User: The target is the DUF1934 domain-containing protein from Paenibacillus, and the binder is a minibinder of 73 residues.
Target sequence: MNDSRKVRMTLESMQDGSSHIHTYEGEWFRKEKSIFIRYSEPAVEGDPKAGEVRTLLKYRQGELSIMRRGAIESEQLFVQGQKRIGRYQSSMTSFVLETETQLLSLQVPSDSGEKAEADLLPAQLPFTLEWEYELHVNDQMSGRFHIRLHIQGELNS
Starting binder sequence: MTKEERKELLKKSLKIAKEMKKKGIDPTKAEIVKVSGKNIVTQEIQGYYIVNYYLGNGYFPFAIYTEEEYEKQ

The predicted pose of the binder on its target:
Amino acid sequence: MNDSRKVRMTLESMQDGSSHIHTYEGEWFRKEKSIFIRYSEPAVEGDPKAGEVRTLLKYRQGELSIMRRGAIESEQLFVQGQKRIGRYQSSMTSFVLETETQLLSLQVPSDSGEKAEADLLPAQLPFTLEWEYELHVNDQMSGRFHIRLHIQGELNS
Amino acid sequence: MTKEERKELLKKSLKIAKEMKKKGIDPTKAEIVKVSGKNIVTQEIQGYYIVNYYLGNGYFPFAIYTEEEYEKQ
């Protein structure tokens, strides 16, 4: 079954009281007990010669993975309470990354039908994925981040 | 750092990257020489410094400096 919906995504990344906000458009779909979101973006904003990056986000209870392919190749895995190894590779940089995740949750509005069925999630739009992690590079903590990703159905007229 | 300052820094850095390529210097072979707790990972190869700034969105914007420029930071 093709069970996808167009969504608008707002990603807020916070570090040291500063925030960066990005908006994307993509597709949301569900398979078994997992939520998937996929979208594409330029590798460098405003520079189409730098190529495109395709992102696939997979969430299930206690686990979030983000995979990028194209001009940027990366895998990051967030498992609540644990460290996981990932990587990041571009034309300029290549890192082995570790993420230590302190918080990972899926939040729905209180009046949105919080008892959504396991098979279908139209009653769970909009929702927010929220996670908090430390990034480690070469066994050193590089920073702490708090991420909120808000997913909502795209309003077409 | 402002969005405009990052754009200018990237533009300059891409020019330096072209110079590195002409010299046969592959920036992906650079080694990490510094990791800071302020979301900065610094790499070095043959007198060029690649400073990567992680913004929490899964991407590492970067700036490339010659050794002389890096020492002025």
The structures here are computed, and so is every effect on binding, which comes from a modelled interface score and not from an experiment. If we introduced G37F and Y59F together, should we expect the binder to improve?

Expert: No, expect a steep decline: the pair is predicted to bind far worse, and the model no longer settles on a trustworthy position for the binder. In the starting design, both residues sit in loops. G37 lies lightly against the target's M141, S142 and G143, while Y59 hydrogen-bonds to the target's E41 and R68 and packs against both, as well as I72. Phenylalanine keeps the ring at 59 but lacks the hydroxyl, so lost hydrogen bonding is a likely part of the cost. The bulk added at 37 could matter too, and the pair can't separate them. The starting design remains the best design so far.

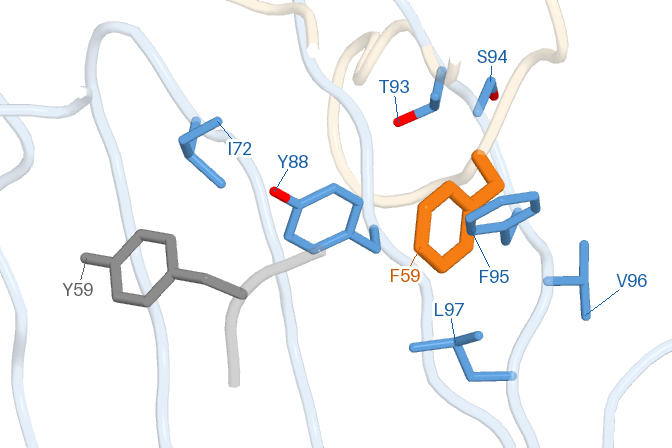
Y59F laid onto the earlier design's pose, with the old side chain in gray, the new one in orange and target residues including I72, Y88, F95 and L97 in blue. Only one of the repeated predictions is pictured each time, with dashes for its possible hydrogen bonds; some don't hold up in repeat predictions, and the text doesn't count them.

User: Is it correct to say that the T28W and N39G variant outperforms the best design so far in binding the target?

Expert: Correct; it is predicted to bind better. T28, in a loop, packs only on the target's M92. W28 instead packs on the target's Q89, T93 and S94, and its side chain hydrogen-bonds to the backbone of S90 and S91. On strand 2, N39 pairs backbone to backbone with the target's S142 and also packs on F145; G39 keeps the pairing and gives up the packing. The binder's M20 also gains contact with M92. Tryptophan's large aromatic surface probably helps, though the two swaps were made together and neither can claim the gain alone. Both are carried forward, so W28 and G39 now belong to the best design so far.

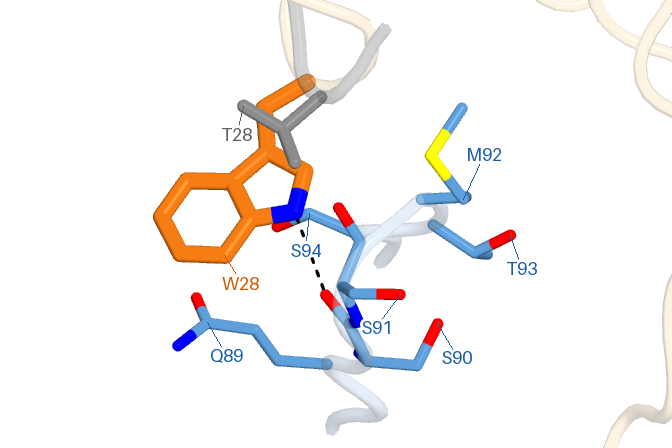
T28W beside the target's Q89, S90, S91, M92, T93 and S94.

User: Is binding better after L14Q and I32T, or not?

Expert: Not. It's predicted to be worse. L14, on helix 1, only grazes the target's D47, and Q14 has no steady contact. On strand 1, I32 packs on the target's N138, and T32 still does. The visible losses are elsewhere on the binder: M20 leaves M92, N52 loses its hydrogen bond to T93, and F60 no longer packs on L135. A new hydrogen bond from Q43 to the backbone of S94 doesn't make up for them. Threonine is smaller and more polar than isoleucine, which may weaken that edge, but the contacts at 32 itself don't show it. Neither swap is kept.

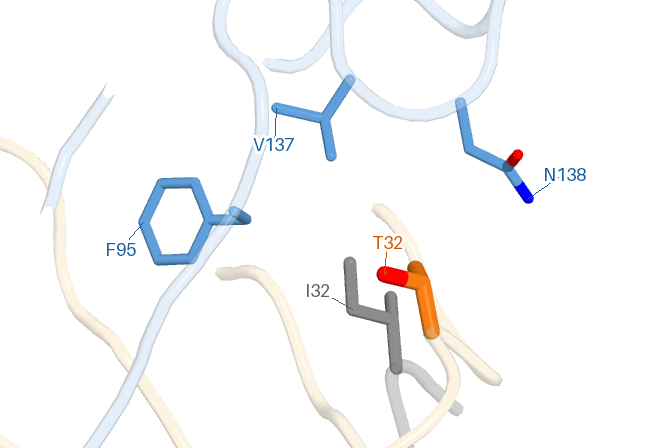
I32T beside the target's F95, V137 and N138.

User: Is the A17Q and V35E variant a weaker or stronger partner for the target?

Expert: Weaker, it appears, and by a large margin; the predicted pose is no longer reliable either. Before the swaps, A17 on helix 1 packs on the target's M92, and V35 on strand 1 packs on Q140 and S142. Glutamate puts a negative charge where a small greasy side chain had been, and that is a probable cost. Glutamine at 17 is also bigger and more polar than alanine, so the blame may be shared. The best design so far stays as it was.

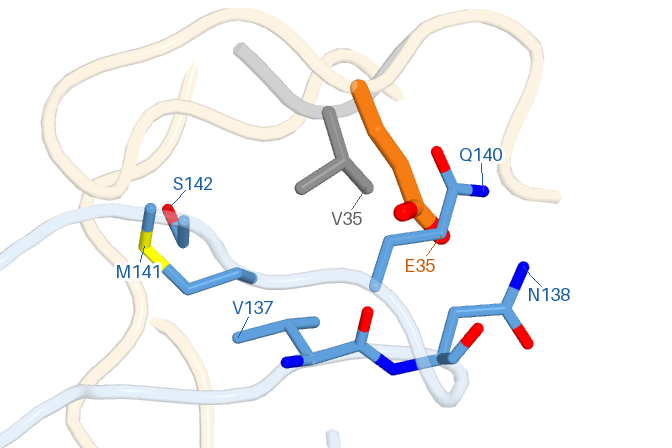
V35E laid onto the earlier design's pose, near the target's V137, N138, Q140, M141 and S142.

User: Tell me whether K3G with L14M improves the affinity of this binder for the target.

Expert: No, predicted affinity is steady. Both residues are on helix 1 and touch the target only lightly, K3 at E45 and L14 at D47. Neither G3 nor M14 makes a steady contact. Around them, the binder's I32, V41 and N52 pick up packing on F95, while N52 stops packing on T93. Little was resting on either side chain, which probably explains the small effect. With no gain predicted, the swaps are not carried forward.

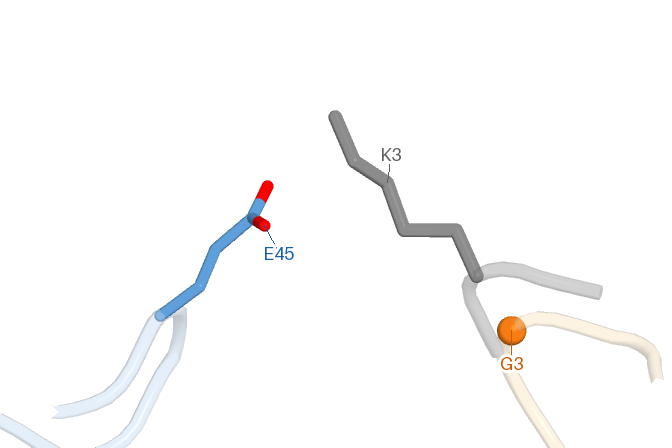
K3G beside the target's E45.

User: If we introduced K38Y and Q43R, should we expect the binder to improve?

Expert: No, expect a large decline, even though the new side chains make contacts of their own. K38, in a loop, pairs through its backbone with the target's S142; Y38 keeps that and packs on D16. On strand 2, Q43 packs on the target's F95. R43 does too, and adds packing on T93 and hydrogen bonds to T93 and to the backbone of M92. Meanwhile the binder's A17 and M20 both lose M92, and W28 loses its hydrogen bond to the backbone of S90. One possible factor is that tyrosine lacks lysine's positive charge beside the acidic D16, but the contacts don't fully account for so large a drop. The best design so far is unchanged.

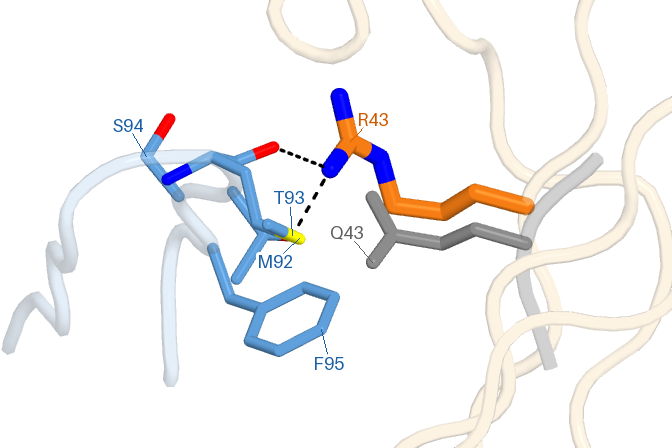
Q43R beside the target's M92, T93, S94 and F95.

User: Is it correct to say that the R6L and G37A variant outperforms the best design so far?

Expert: Incorrect; predicted performance is on par. R6, on helix 1, has no steady contact with the target, and neither does L6. In its loop, G37 hydrogen-bonds through its backbone to the target's Q15. A37 loses that bond and only brushes Q15, M141, S142 and G143, and the neighboring K38 loses its backbone pairing with S142. Alanine adds very little bulk, which may be why position 37 seems to put up with it. Neither swap is kept.

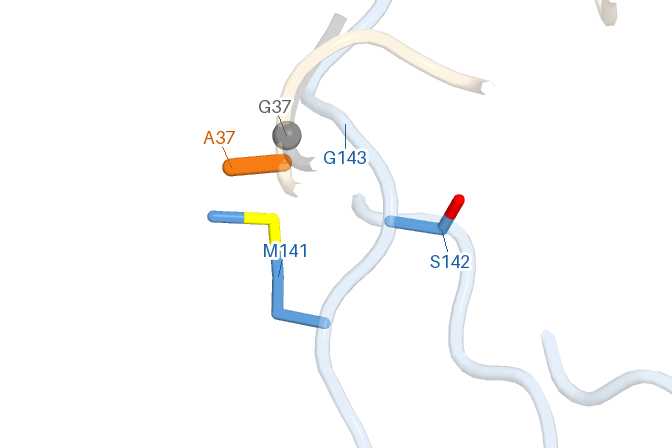
G37A beside the target's M141, S142 and G143.

User: Is binding better after G39L and I50T, or not?

Expert: Not. It's predicted to be far worse. G39, on strand 2, pairs backbone to backbone with the target's S142. L39 packs on Q15 and F145 instead, and the pairing disappears, as does K38's. I50, on strand 3, lightly touches M92 and T93 as either isoleucine or threonine. Further off, W28 loses the backbone of S90 and Y59 loses its hydrogen bond to E41, while N52 gains one to Y88 and Y59 packs on Y88 and L97. Leucine's bulk probably interferes with the close strand pairing that glycine allows. The best design so far keeps G39 and I50.

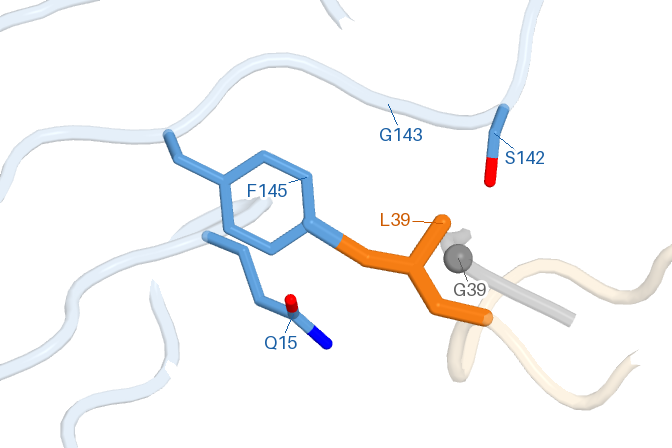
G39L beside the target's Q15, S142, G143 and F145.

User: Is the W28R and S36Y variant a weaker or stronger partner for the target?

Expert: Weaker, it appears from the prediction. W28 packs on the target's Q89, T93 and S94 and hydrogen-bonds to the backbone of S90 and S91. R28 packs only on S91 and M92, with no hydrogen bond. On strand 1, residue 36 keeps its backbone hydrogen bond to S142 as serine or tyrosine. N52 also lets go of T93, and M20 of M92. Losing the broad aromatic ring at 28 is a reasonable suspect, though S36Y came with it. W28 and S36 both stay in the best design so far.

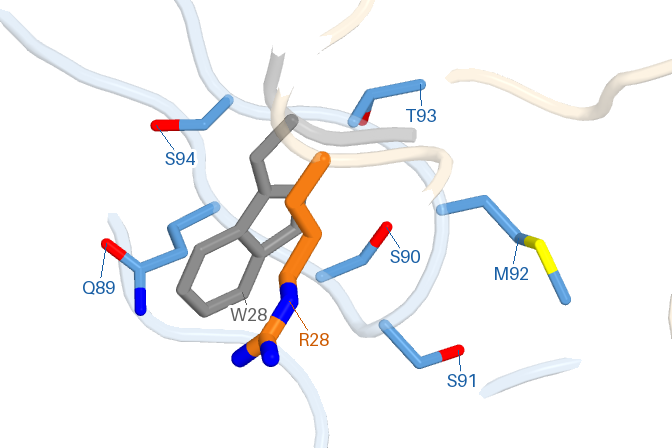
W28R beside the target's Q89, S90, S91, M92, T93 and S94.

User: Tell me whether L10I with P27D improves the binder's affinity.

Expert: No, predicted affinity drops sharply, and the binder takes up a different pose. L10, on helix 1, packs on the target's V44; in the new pose I10 packs on F95. P27, in the loop before W28, packs on M92, whereas D27 has no steady contact. Trading a nonpolar side chain for a charged one beside methionine is a likely problem, but the changed pose makes it hard to compare contacts one by one. Neither swap is carried forward.

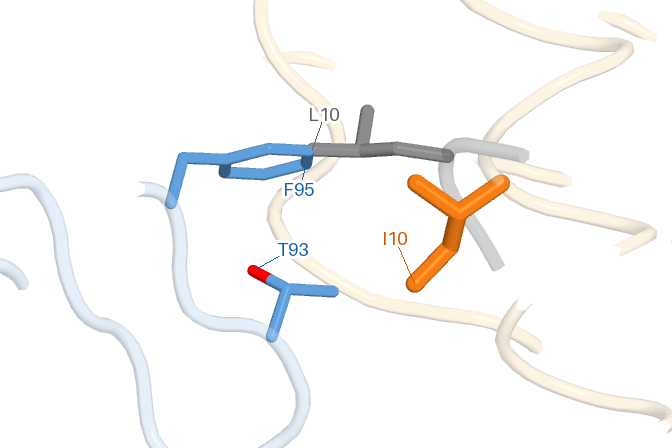
L10I near the target's T93 and F95, with the old binder laid onto the new pose.

User: If we introduced G39L and N52L, should we expect the binder to improve?

Expert: No, expect a large decline, with no dependable pose for the variant. In the best design so far, G39 pairs through its backbone with the target's S142, and N52, on strand 3, both hydrogen-bonds to T93 and packs on it. Leucine at 52 can't make a side-chain hydrogen bond, so that link would go. G39L also came with a steep predicted loss when paired with I50T, but this result doesn't divide the damage between the two positions. The best design so far stands.

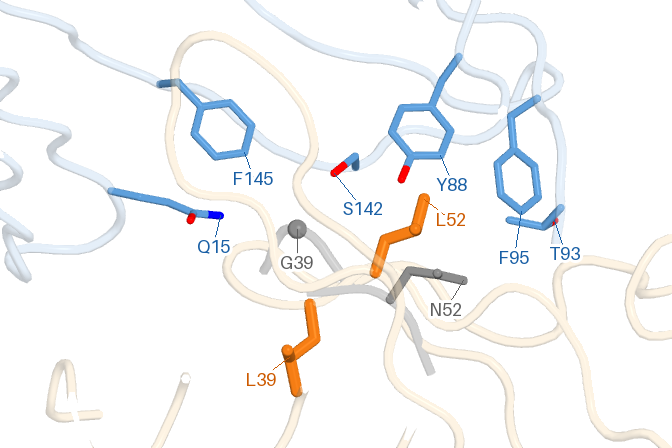
G39L and N52L beside target residues including Q15, T93, F95, S142 and F145.

User: Is it correct to say that the M20Y and Y59L variant outperforms the best design so far?

Expert: Incorrect; it is predicted to underperform badly, and the pose shifts. M20, on helix 1, packs on the target's M92, which Y20 only grazes. Y59 hydrogen-bonds to E41 and R68 and packs on E41, V53, R68 and I72; L59 has no steady contact at all. A17 also loses M92, and F60 loses L135. Leucine has neither the ring nor the hydroxyl of tyrosine, a plausible reason for the loss at 59, though M20Y may contribute. M20 and Y59 remain.

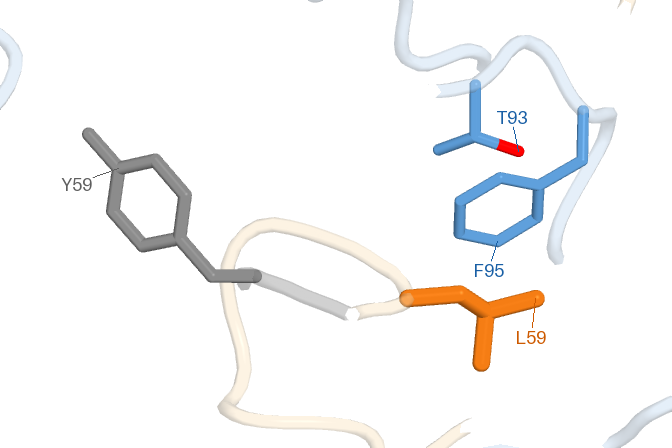
Y59L with the target's T93 and F95, the old binder laid onto the new pose.

User: Is binding better after L10I and F60R, or not?

Expert: Not. It's predicted to be worse. I10 packs on the target's V44 just as L10 does. F60, in a loop, packs on Y88, F95, L97 and L135 and hydrogen-bonds to Y88 through its backbone. R60 loses all of that for a salt bridge with E41, and sits close to R68, which carries the same charge. That exchange probably costs more than it returns. Other contacts move as well: V35, V41 and Q43 gain some, while M20, N52 and Y59 lose some. The swaps are dropped.

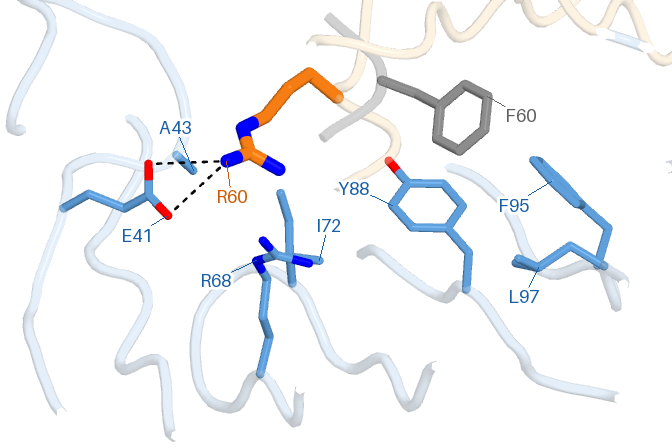
F60R beside target residues including E41, R68, Y88, F95 and L97.

User: Is the S36H and N52F variant a weaker or stronger partner for the target?

Expert: Weaker, it appears, and the predicted loss is large, with a shifted pose. S36's backbone hydrogen bond to the target's S142 is gone, leaving H36 with only a light touch. F52 packs on M92, T93 and F95, but N52's hydrogen bond to T93 is lost. A17 and M20 come away from M92, and W28 from S94. Phenylalanine's extra bulk may push neighbors aside, though S36H could be equally responsible. The best design so far keeps S36 and N52.

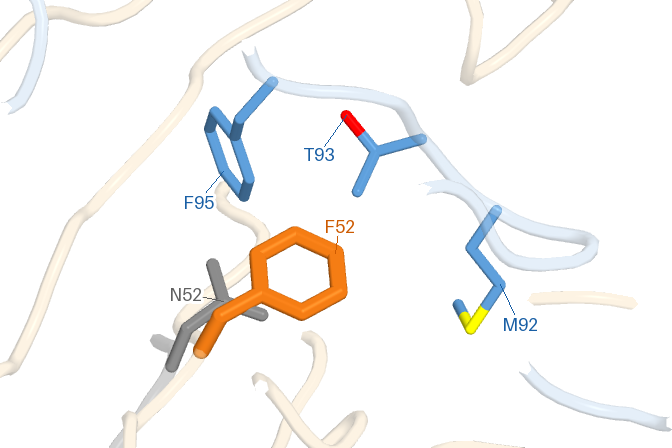
N52F beside the target's M92, T93 and F95.

User: Tell me whether K38G with N52I improves the affinity.

Expert: No, predicted affinity drops a great deal. G38 keeps the backbone pairing with the target's S142 and adds a backbone hydrogen bond to Q15. I52 packs on T93 and F95 but can't replace asparagine's side-chain hydrogen bond to T93. Y59 stops packing on R68, and F60 on L135, while V35 and Q43 gain contacts. The lost hydrogen bond may contribute, but the contacts alone don't explain the size of the fall. Neither swap is kept.

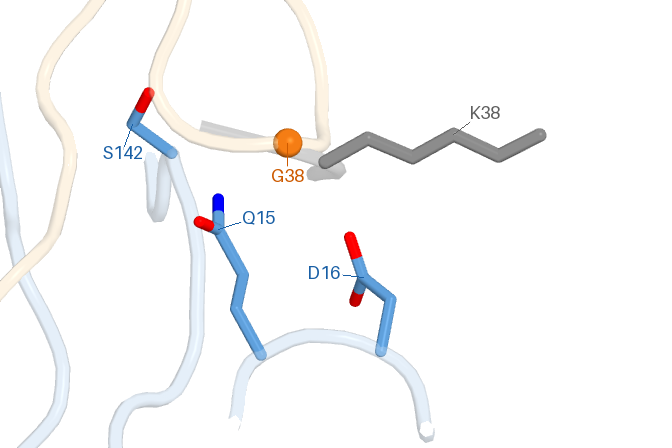
K38G beside the target's Q15, D16 and S142.

User: If we introduced G37N and L55D, should we expect the binder to improve?

Expert: Yes, improvement is expected. Both positions are in loops. N37 lightly touches the target's M141, S142 and G143 and gives up G37's backbone hydrogen bond to Q15. L55 packs on H20, while D55 only brushes S13. K38 loses its backbone pairing with S142, but V35 gains packing on V137 and N57 gains a hydrogen bond to Y24. Polar side chains may suit these lightly held loops, yet the contacts explain the gain only in part, and the swaps aren't separated. Both are carried forward, so the best design so far now has W28, N37, G39 and D55.

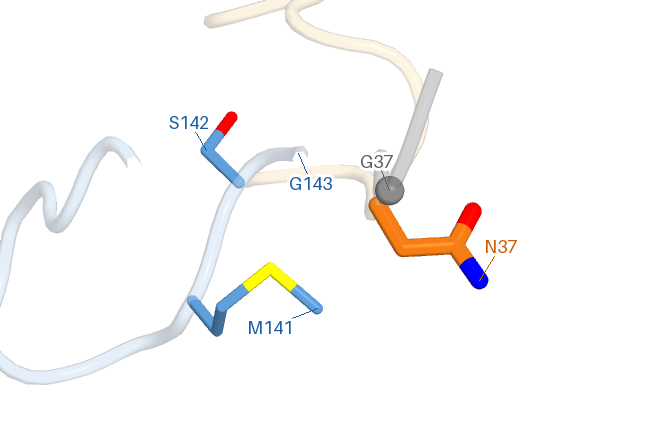
G37N beside the target's M141, S142 and G143.

User: Is it correct to say that the Q43E and I50V variant outperforms the best design so far?

Expert: Incorrect; it is predicted to do far worse, without a pose to rely on. Q43 on strand 2 lightly touches the target's T93, S94 and F95, and I50 on strand 3 lightly touches M92 and T93. Valine is only slightly smaller than isoleucine, whereas glutamate brings a charge to a spot beside F95. That charge is the likelier trouble, but it wasn't tested alone. The best design so far is unchanged.

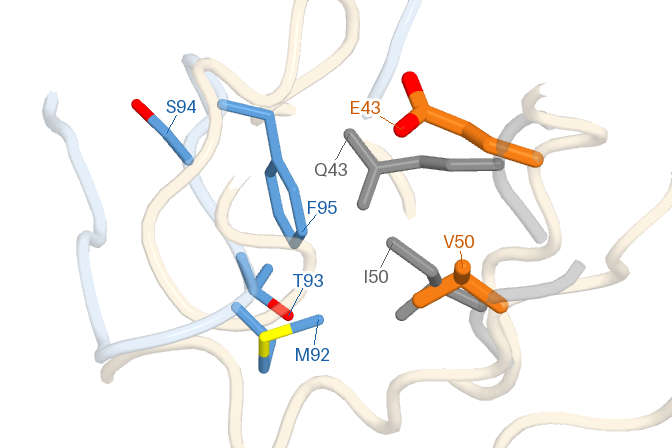
Q43E and I50V laid onto the earlier design's pose, near the target's M92, T93, S94 and F95.

User: Is binding better after L10N and N52R, or not?

Expert: Not. It's predicted to be far worse. L10's light touch on the target's V44 disappears with N10. R52 packs on T93 and F95, but N52's hydrogen bond to T93 is lost. Elsewhere A17 leaves M92, W28 loses the backbone of S90, and F60 loses L135. Arginine's greater size and charge may disturb this crowded patch, with L10N a possible partner in the loss. Neither swap is kept, so the overall best is the design carrying T28W, N39G, G37N and L55D, predicted to bind far better than the start.
Final binder sequence: MTKEERKELLKKSLKIAKEMKKKGIDPWKAEIVKVSNKGIVTQEIQGYYIVNYYDGNGYFPFAIYTEEEYEKQ

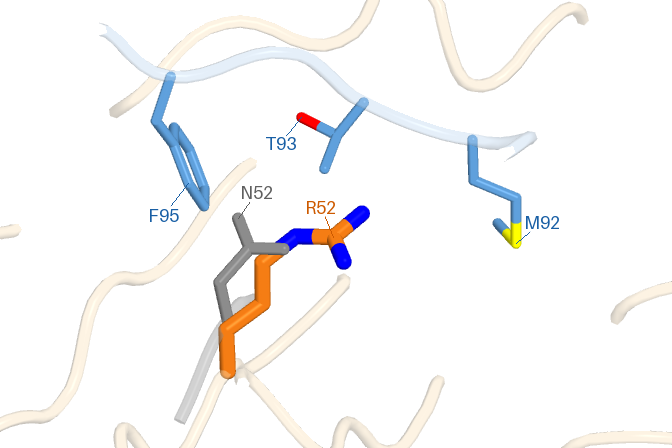
N52R beside the target's M92, T93 and F95.



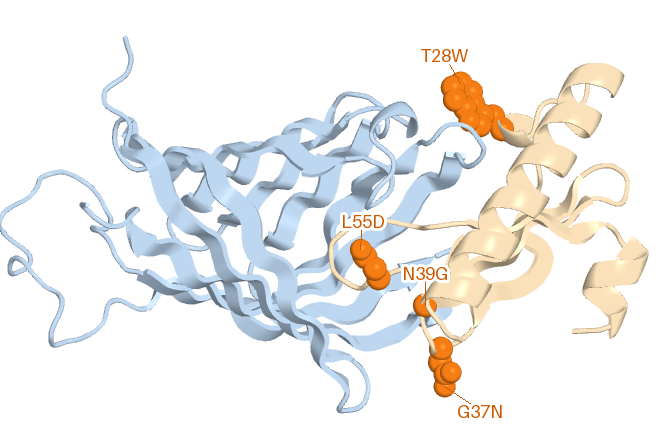
The whole final complex, with the target in pale blue, the binder in pale orange and the side chains that differ from the start as orange spheres.

User: So what does this target want from a binder?

Expert: The predictions favor a nonpolar patch around the target's M92, served by the binder's A17, M20, P27, F62 and I64, with a broad aromatic at 28 reaching Q89 through S94. Beside it, keep asparagine at 52: leucine, phenylalanine, isoleucine and arginine all came with large predicted losses, though always alongside another swap.

Along the target's S142 edge, they favor glycine at 39, where leucine fared badly in both pairs that had it, and a small nonpolar side chain at 35 rather than a charge. Lysine at 38 looks worth keeping; in the final model it forms a salt bridge with D16.

At the other end, tyrosine at 59 offers both a ring and a hydroxyl to E41 and R68, and neither phenylalanine nor leucine stood in for it. F60 suits the greasy pocket of Y88, F95, L97 and L135, where arginine did not. Avoid charge at 43, since both arginine and glutamate went with steep predicted losses.

The lightly held loop positions 37 and 55 have more room for polar residues, and helix positions that scarcely touch the target, such as 3 and 6, seem to matter little. Because every swap was tested in a pair, these are leanings for single positions, not proofs.